# Computational notebook: a minibinder against Putative HNH nuclease YajD

The target is Putative HNH nuclease YajD, from Terrabacteria group.

Target sequence: MPRIRQCRYHDCKKPAYVPKHYCSVHTKYEVEYEKKRQQVFNKKNPKKTKYYNQVIRKRNPIKTEQNRFYHTKEWRTMREVILKRDYYLCQYCKAMGLQNEGNVVDHILPVEKFPEHMRDGKNLVTCCRDCHYWKTRWEEQYYGTGLHHEATDNPALSDIKLIAKLTANLKKQTRENANKSGEKNFIF

Starting binder sequence: GLEKIRRLETILEAMLRKLKSLKEEYEELMSSPDATEEEIRKVERKIRQAQIIIKAVKERIRELYAML

The predicted pose of the binder on its target:
Amino acid sequence: MPRIRQCRYHDCKKPAYVPKHYCSVHTKYEVEYEKKRQQVFNKKNPKKTKYYNQVIRKRNPIKTEQNRFYHTKEWRTMREVILKRDYYLCQYCKAMGLQNEGNVVDHILPVEKFPEHMRDGKNLVTCCRDCHYWKTRWEEQYYGTGLHHEATDNPALSDIKLIAKLTANLKKQTRENANKSGEKNFIF
Amino acid sequence: GLEKIRRLETILEAMLRKLKSLKEEYEELMSSPDATEEEIRKVERKIRQAQIIIKAVKERIRELYAML
Repeated sequence: MPRIRQCRYHDCKKPAYVPKHYCSVHTKYEVEYEKKRQQVFNKKNPKKTKYYNQVIRKRNPIKTEQNRFYHTKEWRTMREVILKRDYYLCQYCKAMGLQNEGNVVDHILPVEKFPEHMRDGKNLVTCCRDCHYWKTRWEEQYYGTGLHHEATDNPALSDIKLIAKLTANLKKQTRENANKSGEKNFIF
Repeated sequence: GLEKIRRLETILEAMLRKLKSLKEEYEELMSSPDATEEEIRKVERKIRQAQIIIKAVKERIRELYAML
């Protein structure tokens, strides 16, 4: 019997055949899963982390500056100020009438598109991991940020409630499209 | 306040211009014998995405106006 494990896609009951982590229906998620595993491995292996920072990140100078900023006392101080300002509550959830803890400080306008707002405290909010994930997916569509996306000329959008509604709509659409094609939520 | 509404109205105007441009692109593709189904579907997705943004912005403007 070949070695099997449960498919990692949420609510999927199909087997994945080792070494894969997703079944044949969900194999398209394998690449993103392996990217995340590599990121965890790189954190635990300084030589590999140095390679990533010196080779891969230098391809985008804005991301290099952003990574450098996150390692400063300035960022750590700003992060703590924002978390306390927001009472450690996700501001996107709050805009939708929900109470949820947040542990990420998010740039409302993404630094990749608006590097001039990287240090602007008015461009920072506390958010939960779920909202951060879906907002990032929404930004990729709206601004064309991230890998494999075409840049857009869409205007800057900084209204928190509007962003929260658009992010929730994308999450809902993604779930509905997955159900029609037999796909489930993509969860890390 | 009124400043948030003005900023959202500017966004709305930009998105309406984009939607008009996308609809013109769609009509051009539909009249071209060389247009592929993938090209047409890509513009259709862009139109739907723009319509979603426009609807949400209009609703947000109404909400803010009602709070005045």

Every pose, contact and binding effect below was computed from modelled structures, not measured, and should be read as a prediction.

## L8F

For the L8F variant, the interface with the target was predicted to bind much worse. The incumbent, here the starting design, stayed in place. Position 8 is in the binder's first helix, where the incumbent's leucine only grazed the target's D159 and L162. The phenylalanine packed against both, and two contacts appeared elsewhere: binder K4 formed a salt bridge with D159, and binder Q49 a hydrogen bond with the target's Q141. The whole pose shifted as well. These contacts do not explain so large a predicted loss; on paper, the interface had gained.

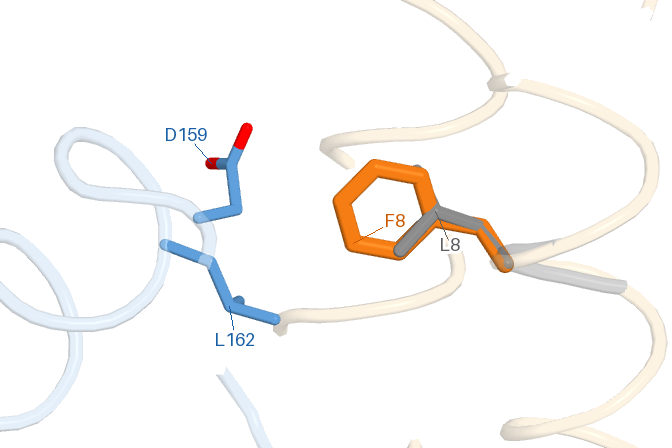
L8F beside the target's D159 and L162, with the old side chain in gray, the new one in orange and the target's residues in blue. Only one of the repeated predictions is pictured each time, with dashes for its possible hydrogen bonds; the text counts only contacts that most of the models share.

## A14L

With A14L, the predicted affinity of the binder for the target stayed roughly where it was, and the incumbent was kept. Residue 14 is also in helix 1. Its alanine made slight contact with the target's P155, while the leucine packed against that proline properly. More greasy surface on a proline is reasonable chemistry, but here the extra contact seems to have been worth little.

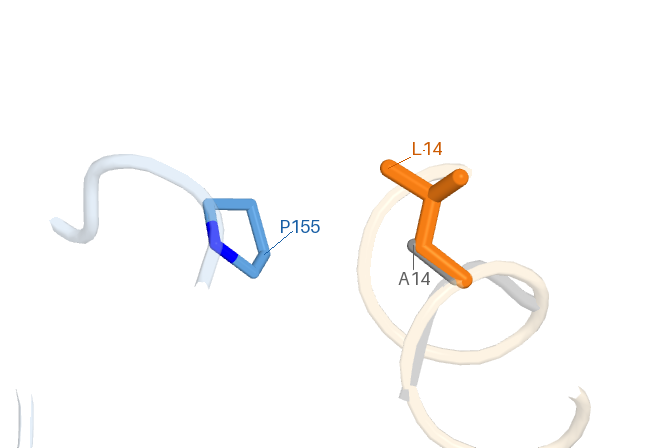
A14L beside the target's P155.

## K18R, I52M, L64A

Binding was evaluated for K18R, I52M and L64A together, a combination predicted to hurt binding badly. None was carried forward. In the incumbent, K18 in helix 1 formed a salt bridge with the target's D153 and a hydrogen bond with its N154. Arginine kept only the hydrogen bond. In helix 2, I52 had lightly touched the target's L166 and N169; methionine lightly touched N169 and Q173 instead. Position 64 had no steady contact before or after. The pose shifted, and binder E63 lost its salt bridge with the target's K161. Losing two charge pairs probably contributed, though the three changes cannot be separated.

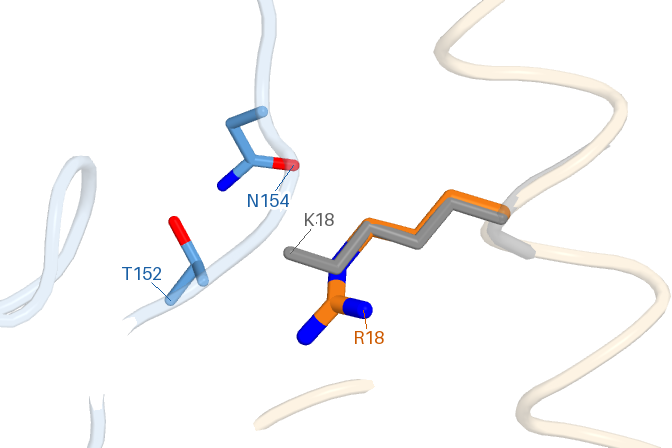
K18R beside the target's T152 and N154.

## I53Y

For the I53Y variant, the interface with the target was predicted to bind about as well as before, so the incumbent remained. Isoleucine 53, in helix 2, packed on the target's Y142 and L166. Tyrosine kept the contact with Y142 but not the one with L166. The pose moved: binder M15 now packed on Y142 and binder Q49 on the target's Q141, while K18 lost its hydrogen bond to N154. The likeliest reading is that gains and losses roughly cancelled.

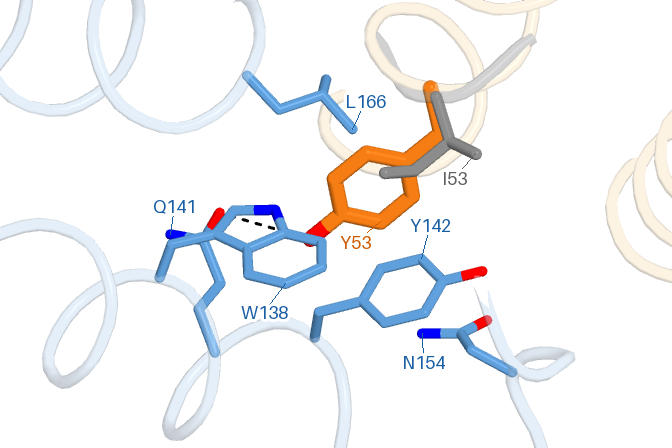
I53Y beside the target's W138, Q141, Y142, N154 and L166.

## L8F, E59D, R60Y

With L8F, E59D and R60Y together, the predicted affinity of the binder for the target fell steeply, and the incumbent was kept. In that incumbent, helix 2 carried E59, in a salt bridge with the target's K165, and R60, which packed on D159 and K161 and formed a salt bridge with D159 despite the like charge of K161 nearby. Tyrosine cannot replace arginine's positive charge, which may have mattered. However, the model placed this variant too uncertainly for its new contacts to be read, so the result says little about any one change.

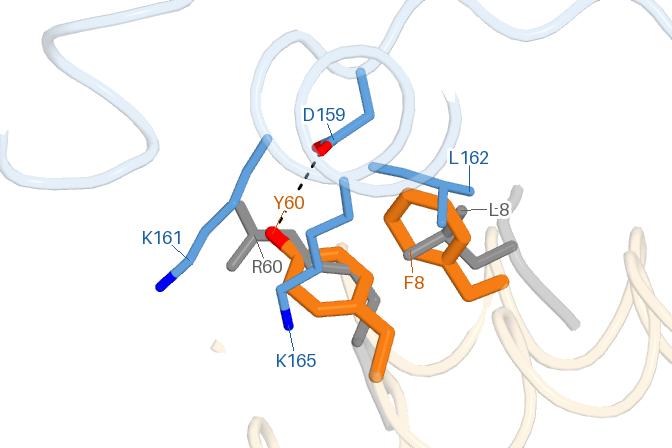
R60Y and L8F beside the target's D159, K161, L162 and K165.

## A14R, K18R, V57L

Binding was evaluated for A14R, K18R and V57L together, and the combination was predicted to hurt binding. The incumbent stood. Arginine 14 packed on the target's P155 and its side chain hydrogen-bonded to the backbone of D153. Arginine 18 also reached that backbone, packed on D153 and N154, and kept the hydrogen bond to N154, but lysine's salt bridge with D153 was gone. In helix 2, leucine 57 packed on the target's L162, as valine had. Binder K4 gained a salt bridge with D159. The lost salt bridge is one plausible cause, but the contacts otherwise look richer, and the three changes were not tested apart.

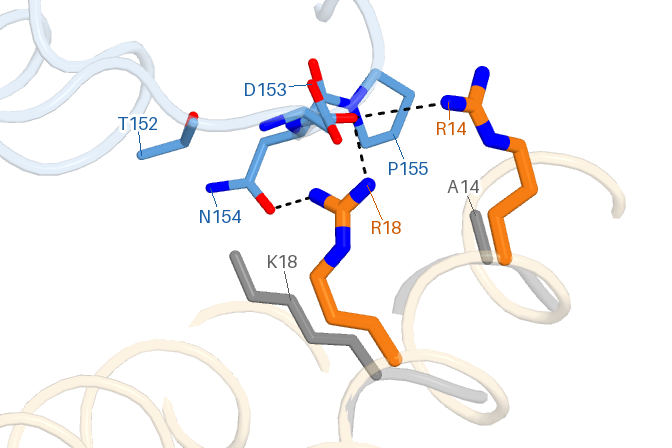
K18R and A14R beside the target's T152, D153, N154 and P155.

## E63Y

For the E63Y variant, the interface with the target was predicted to bind worse, and the change was dropped. E63, near the end of helix 2, formed salt bridges with two target lysines, K161 and K165. Tyrosine only brushed K161. A neutral ring cannot pair with lysine as a carboxylate does, which probably accounts for the loss.

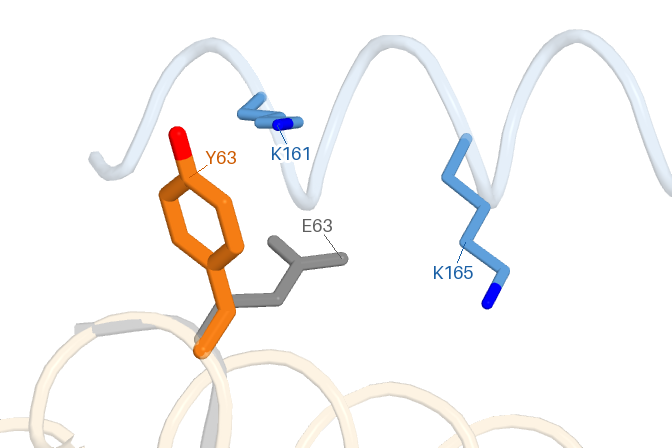
E63Y beside the target's K161 and K165.

## K42Q, E63K, L64I

With K42Q, E63K and L64I together, the predicted affinity of the binder for the target fell, so the incumbent was retained. All three positions are in helix 2. K42 had formed a salt bridge with the target's E150, and glutamine made no steady contact. E63 had bridged K161 and K165, and lysine held neither. Residue 64 touched nothing steadily in either form. Elsewhere, binder K46 gained a salt bridge with E150 and M15 packed on N154, while I53 lost L166. Placing a positive charge near two target lysines is an expected penalty, but the effect of K42Q cannot be isolated.

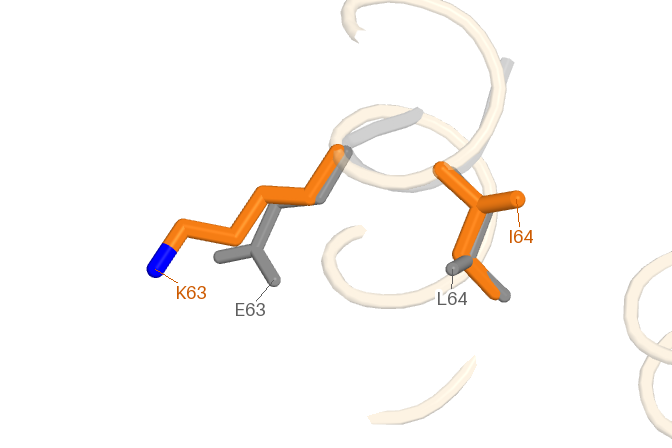
E63K and L64I, with no target residue close enough to be drawn.

## E63L

Binding was evaluated for E63L, which was predicted to hurt binding. The incumbent kept its glutamate. Leucine made no steady contact with the target, so both salt bridges, to K161 and K165, disappeared with nothing in their place. As with tyrosine, the missing negative charge is the probable reason.

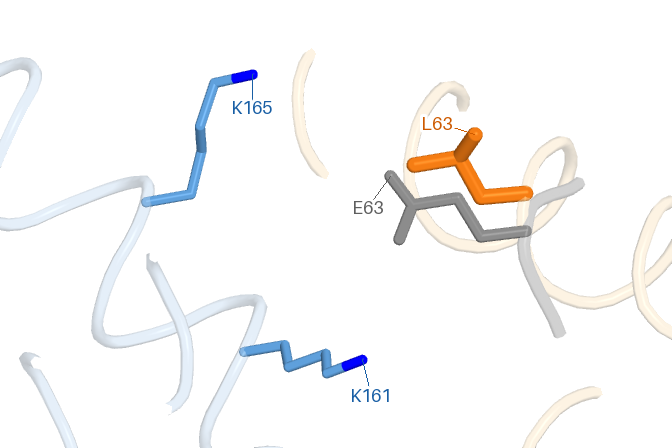
E63L beside the target's K161 and K165.

## A56L

For the A56L variant, the interface with the target was predicted to bind better, and A56L became part of the new incumbent. Residue 56 is in the middle of helix 2's contact surface. Alanine had packed on the target's L166; leucine packed on both L166 and K165. Binder Q49 also gained a hydrogen bond to Q141. The larger nonpolar side chain probably covers more of the target's greasy surface here.

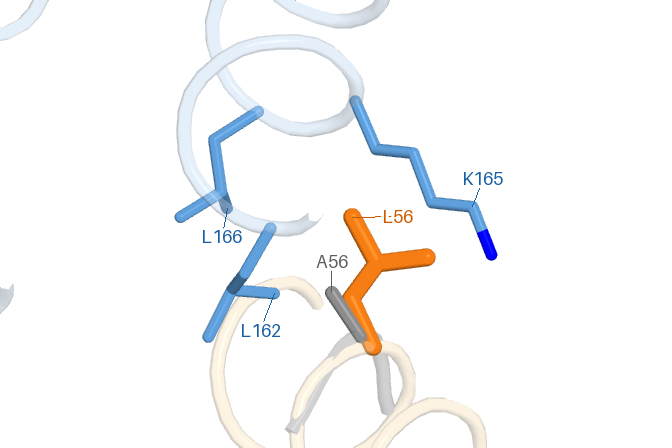
A56L beside the target's L162, K165 and L166.

## A35S

With A35S, the predicted affinity of the binder for the target stayed about where it was, and the incumbent, now carrying A56L, was unchanged. Residue 35 sits in the loop between the binder's helices and had no steady target contact as either alanine or serine. The pose shifted somewhat, and Q49 packed on Q141. A small change away from the interface would be expected to matter little.

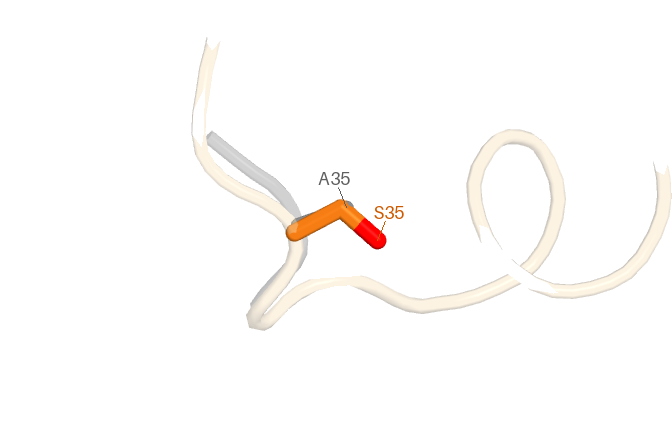
A35S, with no target residue close enough to be drawn.

## R60M

Binding was evaluated for R60M, which was predicted to hurt binding. R60 stayed in the incumbent. Methionine packed on the target's K161, L162 and K165 but could not keep arginine's salt bridge with D159. The pose shifted too. K4 took up a salt bridge with D159, M15 packed on P155 and Q49 on Y142, while I11 lost P155, Q49 lost its hydrogen bond to Q141, and E63 lost its salt bridge with K165. Nonpolar contact apparently did not make up for the lost charge pairs.

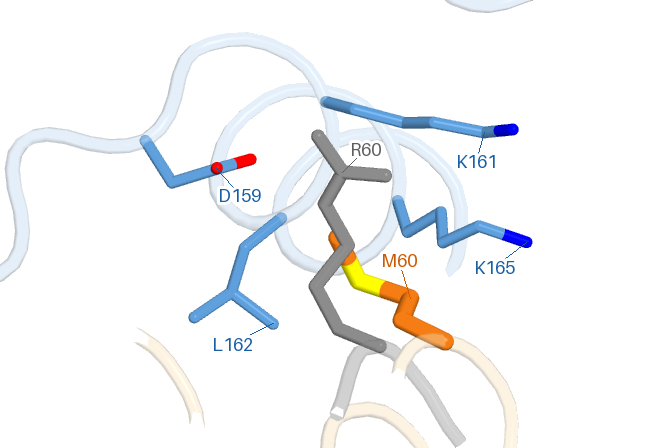
R60M beside the target's D159, K161, L162 and K165.

## E59N

For the E59N variant, the interface with the target was predicted to bind worse, and the incumbent was kept. By this stage E59 in helix 2 made only slight contact with the target's K165, and asparagine made no steady contact at all. Removing a negative charge near a lysine may explain the drop, though so light a contact makes that tentative.

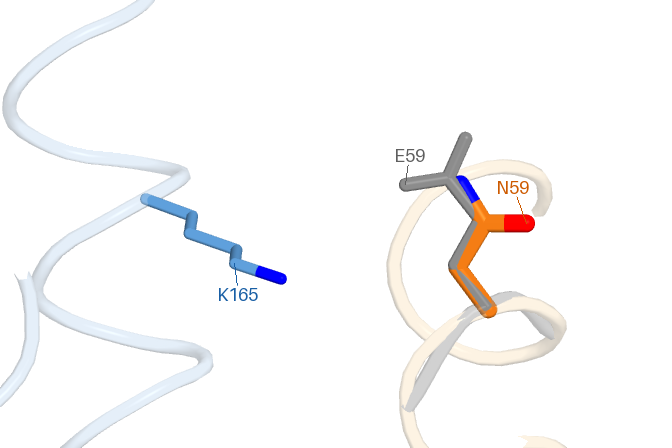
E59N beside the target's K165.

## T10I, I53V, V57T

With T10I, I53V and V57T together, the predicted affinity of the binder for the target rose, and all three joined A56L in the incumbent. Residue 10, in helix 1, had no steady target contact in either form. In helix 2, valine 53 packed on Y142 as isoleucine had, and threonine 57 packed on L162 as valine had. The visible difference lay elsewhere: after a shift in pose, M15 packed on Y142, N154 and P155. Those added contacts may underlie the gain, but it cannot be assigned to any one change.

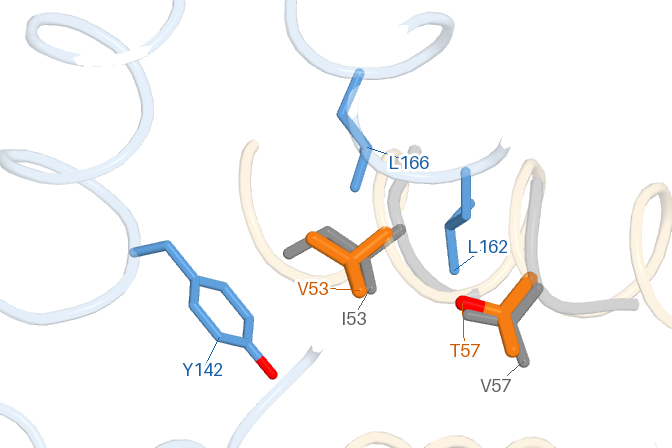
I53V and V57T beside the target's Y142, L162 and L166.

## K18R, I52V, L56V

Binding was evaluated for K18R, I52V and L56V together, a combination predicted to hurt binding badly. The incumbent kept K18, I52 and L56. Arginine 18 still packed on and hydrogen-bonded to N154, but again lacked the salt bridge with D153. Valine 52 touched L166 and N169 as lightly as isoleucine had, and valine 56 packed on L162, K165 and L166. With the pose shifted, I11 and A14 lost P155, and T57 lost L162. The lost charge pair and nonpolar contacts are plausible causes, but not separable ones.

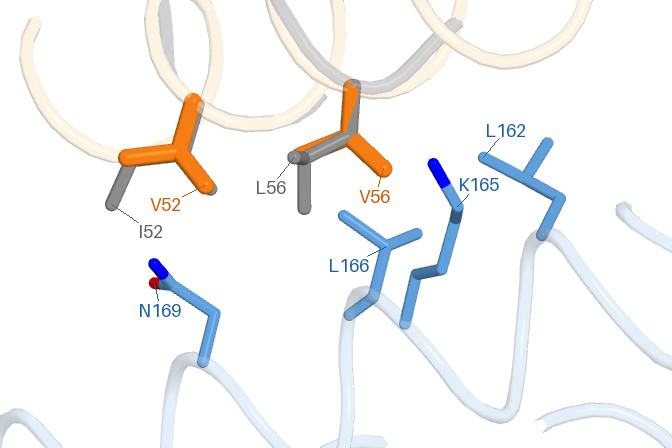
L56V and I52V beside the target's L162, K165, L166 and N169.

## Q49F

For the Q49F variant, the interface with the target was predicted to bind better, and Q49F entered the incumbent. Glutamine 49, in helix 2, had packed on Q141 alone. Phenylalanine packed on W138, Q141 and Y142, although M15 gave up its contacts with Y142, N154 and P155. An aromatic side chain suits a patch containing tryptophan and tyrosine, which probably outweighed that loss.

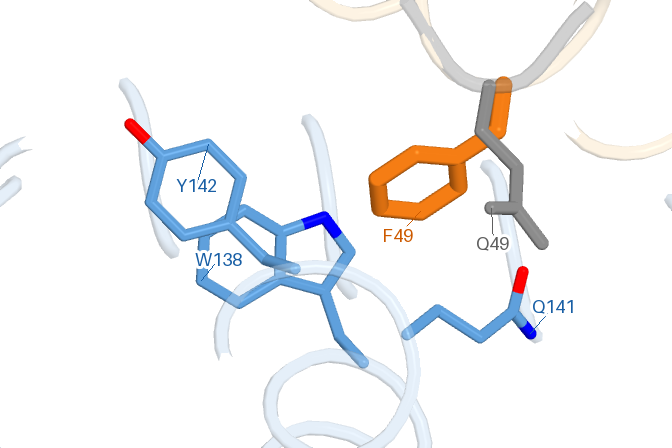
Q49F beside the target's W138, Q141 and Y142.

## I11L

With I11L, the predicted affinity of the binder for the target stayed about where it was, and the incumbent kept isoleucine. Both side chains, in helix 1, packed on the target's P155 and L157; with leucine, M15 also regained Y142. The two residues are similar in size and greasiness, which fits the small effect.

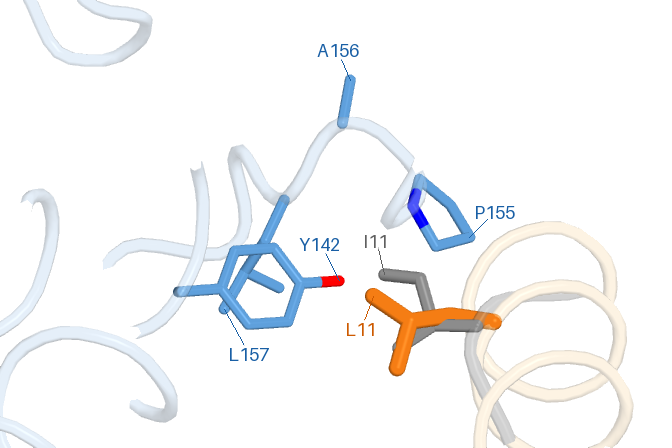
I11L beside the target's Y142, P155, A156 and L157.

## The final design

The best design overall is the starting binder with T10I, Q49F, I53V, A56L and V57T. It was predicted to bind far better than the start, with a confidently modelled interface.

Final binder sequence: GLEKIRRLEIILEAMLRKLKSLKEEYEELMSSPDATEEEIRKVERKIRFAQIVIKLTKERIRELYAML

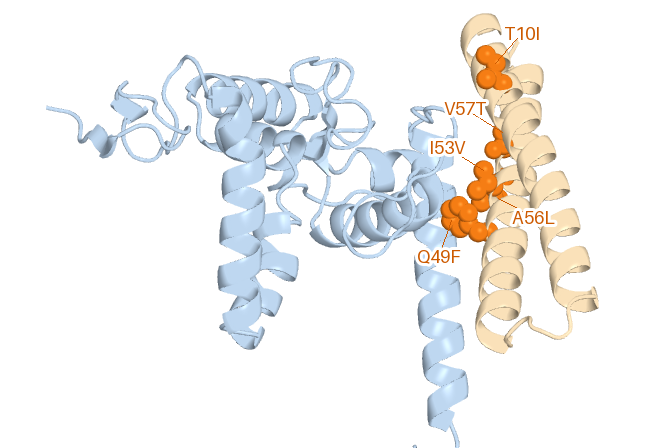
The whole final complex, with the target in pale blue, the binder in pale orange and the side chains that differ from the start as orange spheres.

## What this target wants from a binder

The predictions favor a nonpolar strip flanked by well-placed charges. Along helix 2, they favor phenylalanine at 49, against the target's W138, Q141 and Y142, and leucine at 56, against K165 and L166. Position 53 accepts valine, isoleucine or tyrosine against Y142, and threonine at 57 serves against L162. On helix 1, isoleucine or leucine at 11 suits P155 and L157.

The charges deserve equal care. Glutamate at 63 is the clearest case: tyrosine and leucine each weakened predicted binding on their own, and lysine did so in company, so a negative charge facing K161 and K165 is favored. Arginine at 60, paired with D159, was better than methionine. Lysine at 18, paired with D153, is favored more cautiously, because arginine was only tried alongside other changes. Lysines at 42 and 46 both pair with E150 in the final model, but neither was tested alone.

The predictions advise against phenylalanine at 8, against neutral or positive residues at 63, and against giving up the charge at 60 for nonpolar contact. They also caution against judging a change by its new contacts alone: L8F gained several and was still predicted to bind much worse.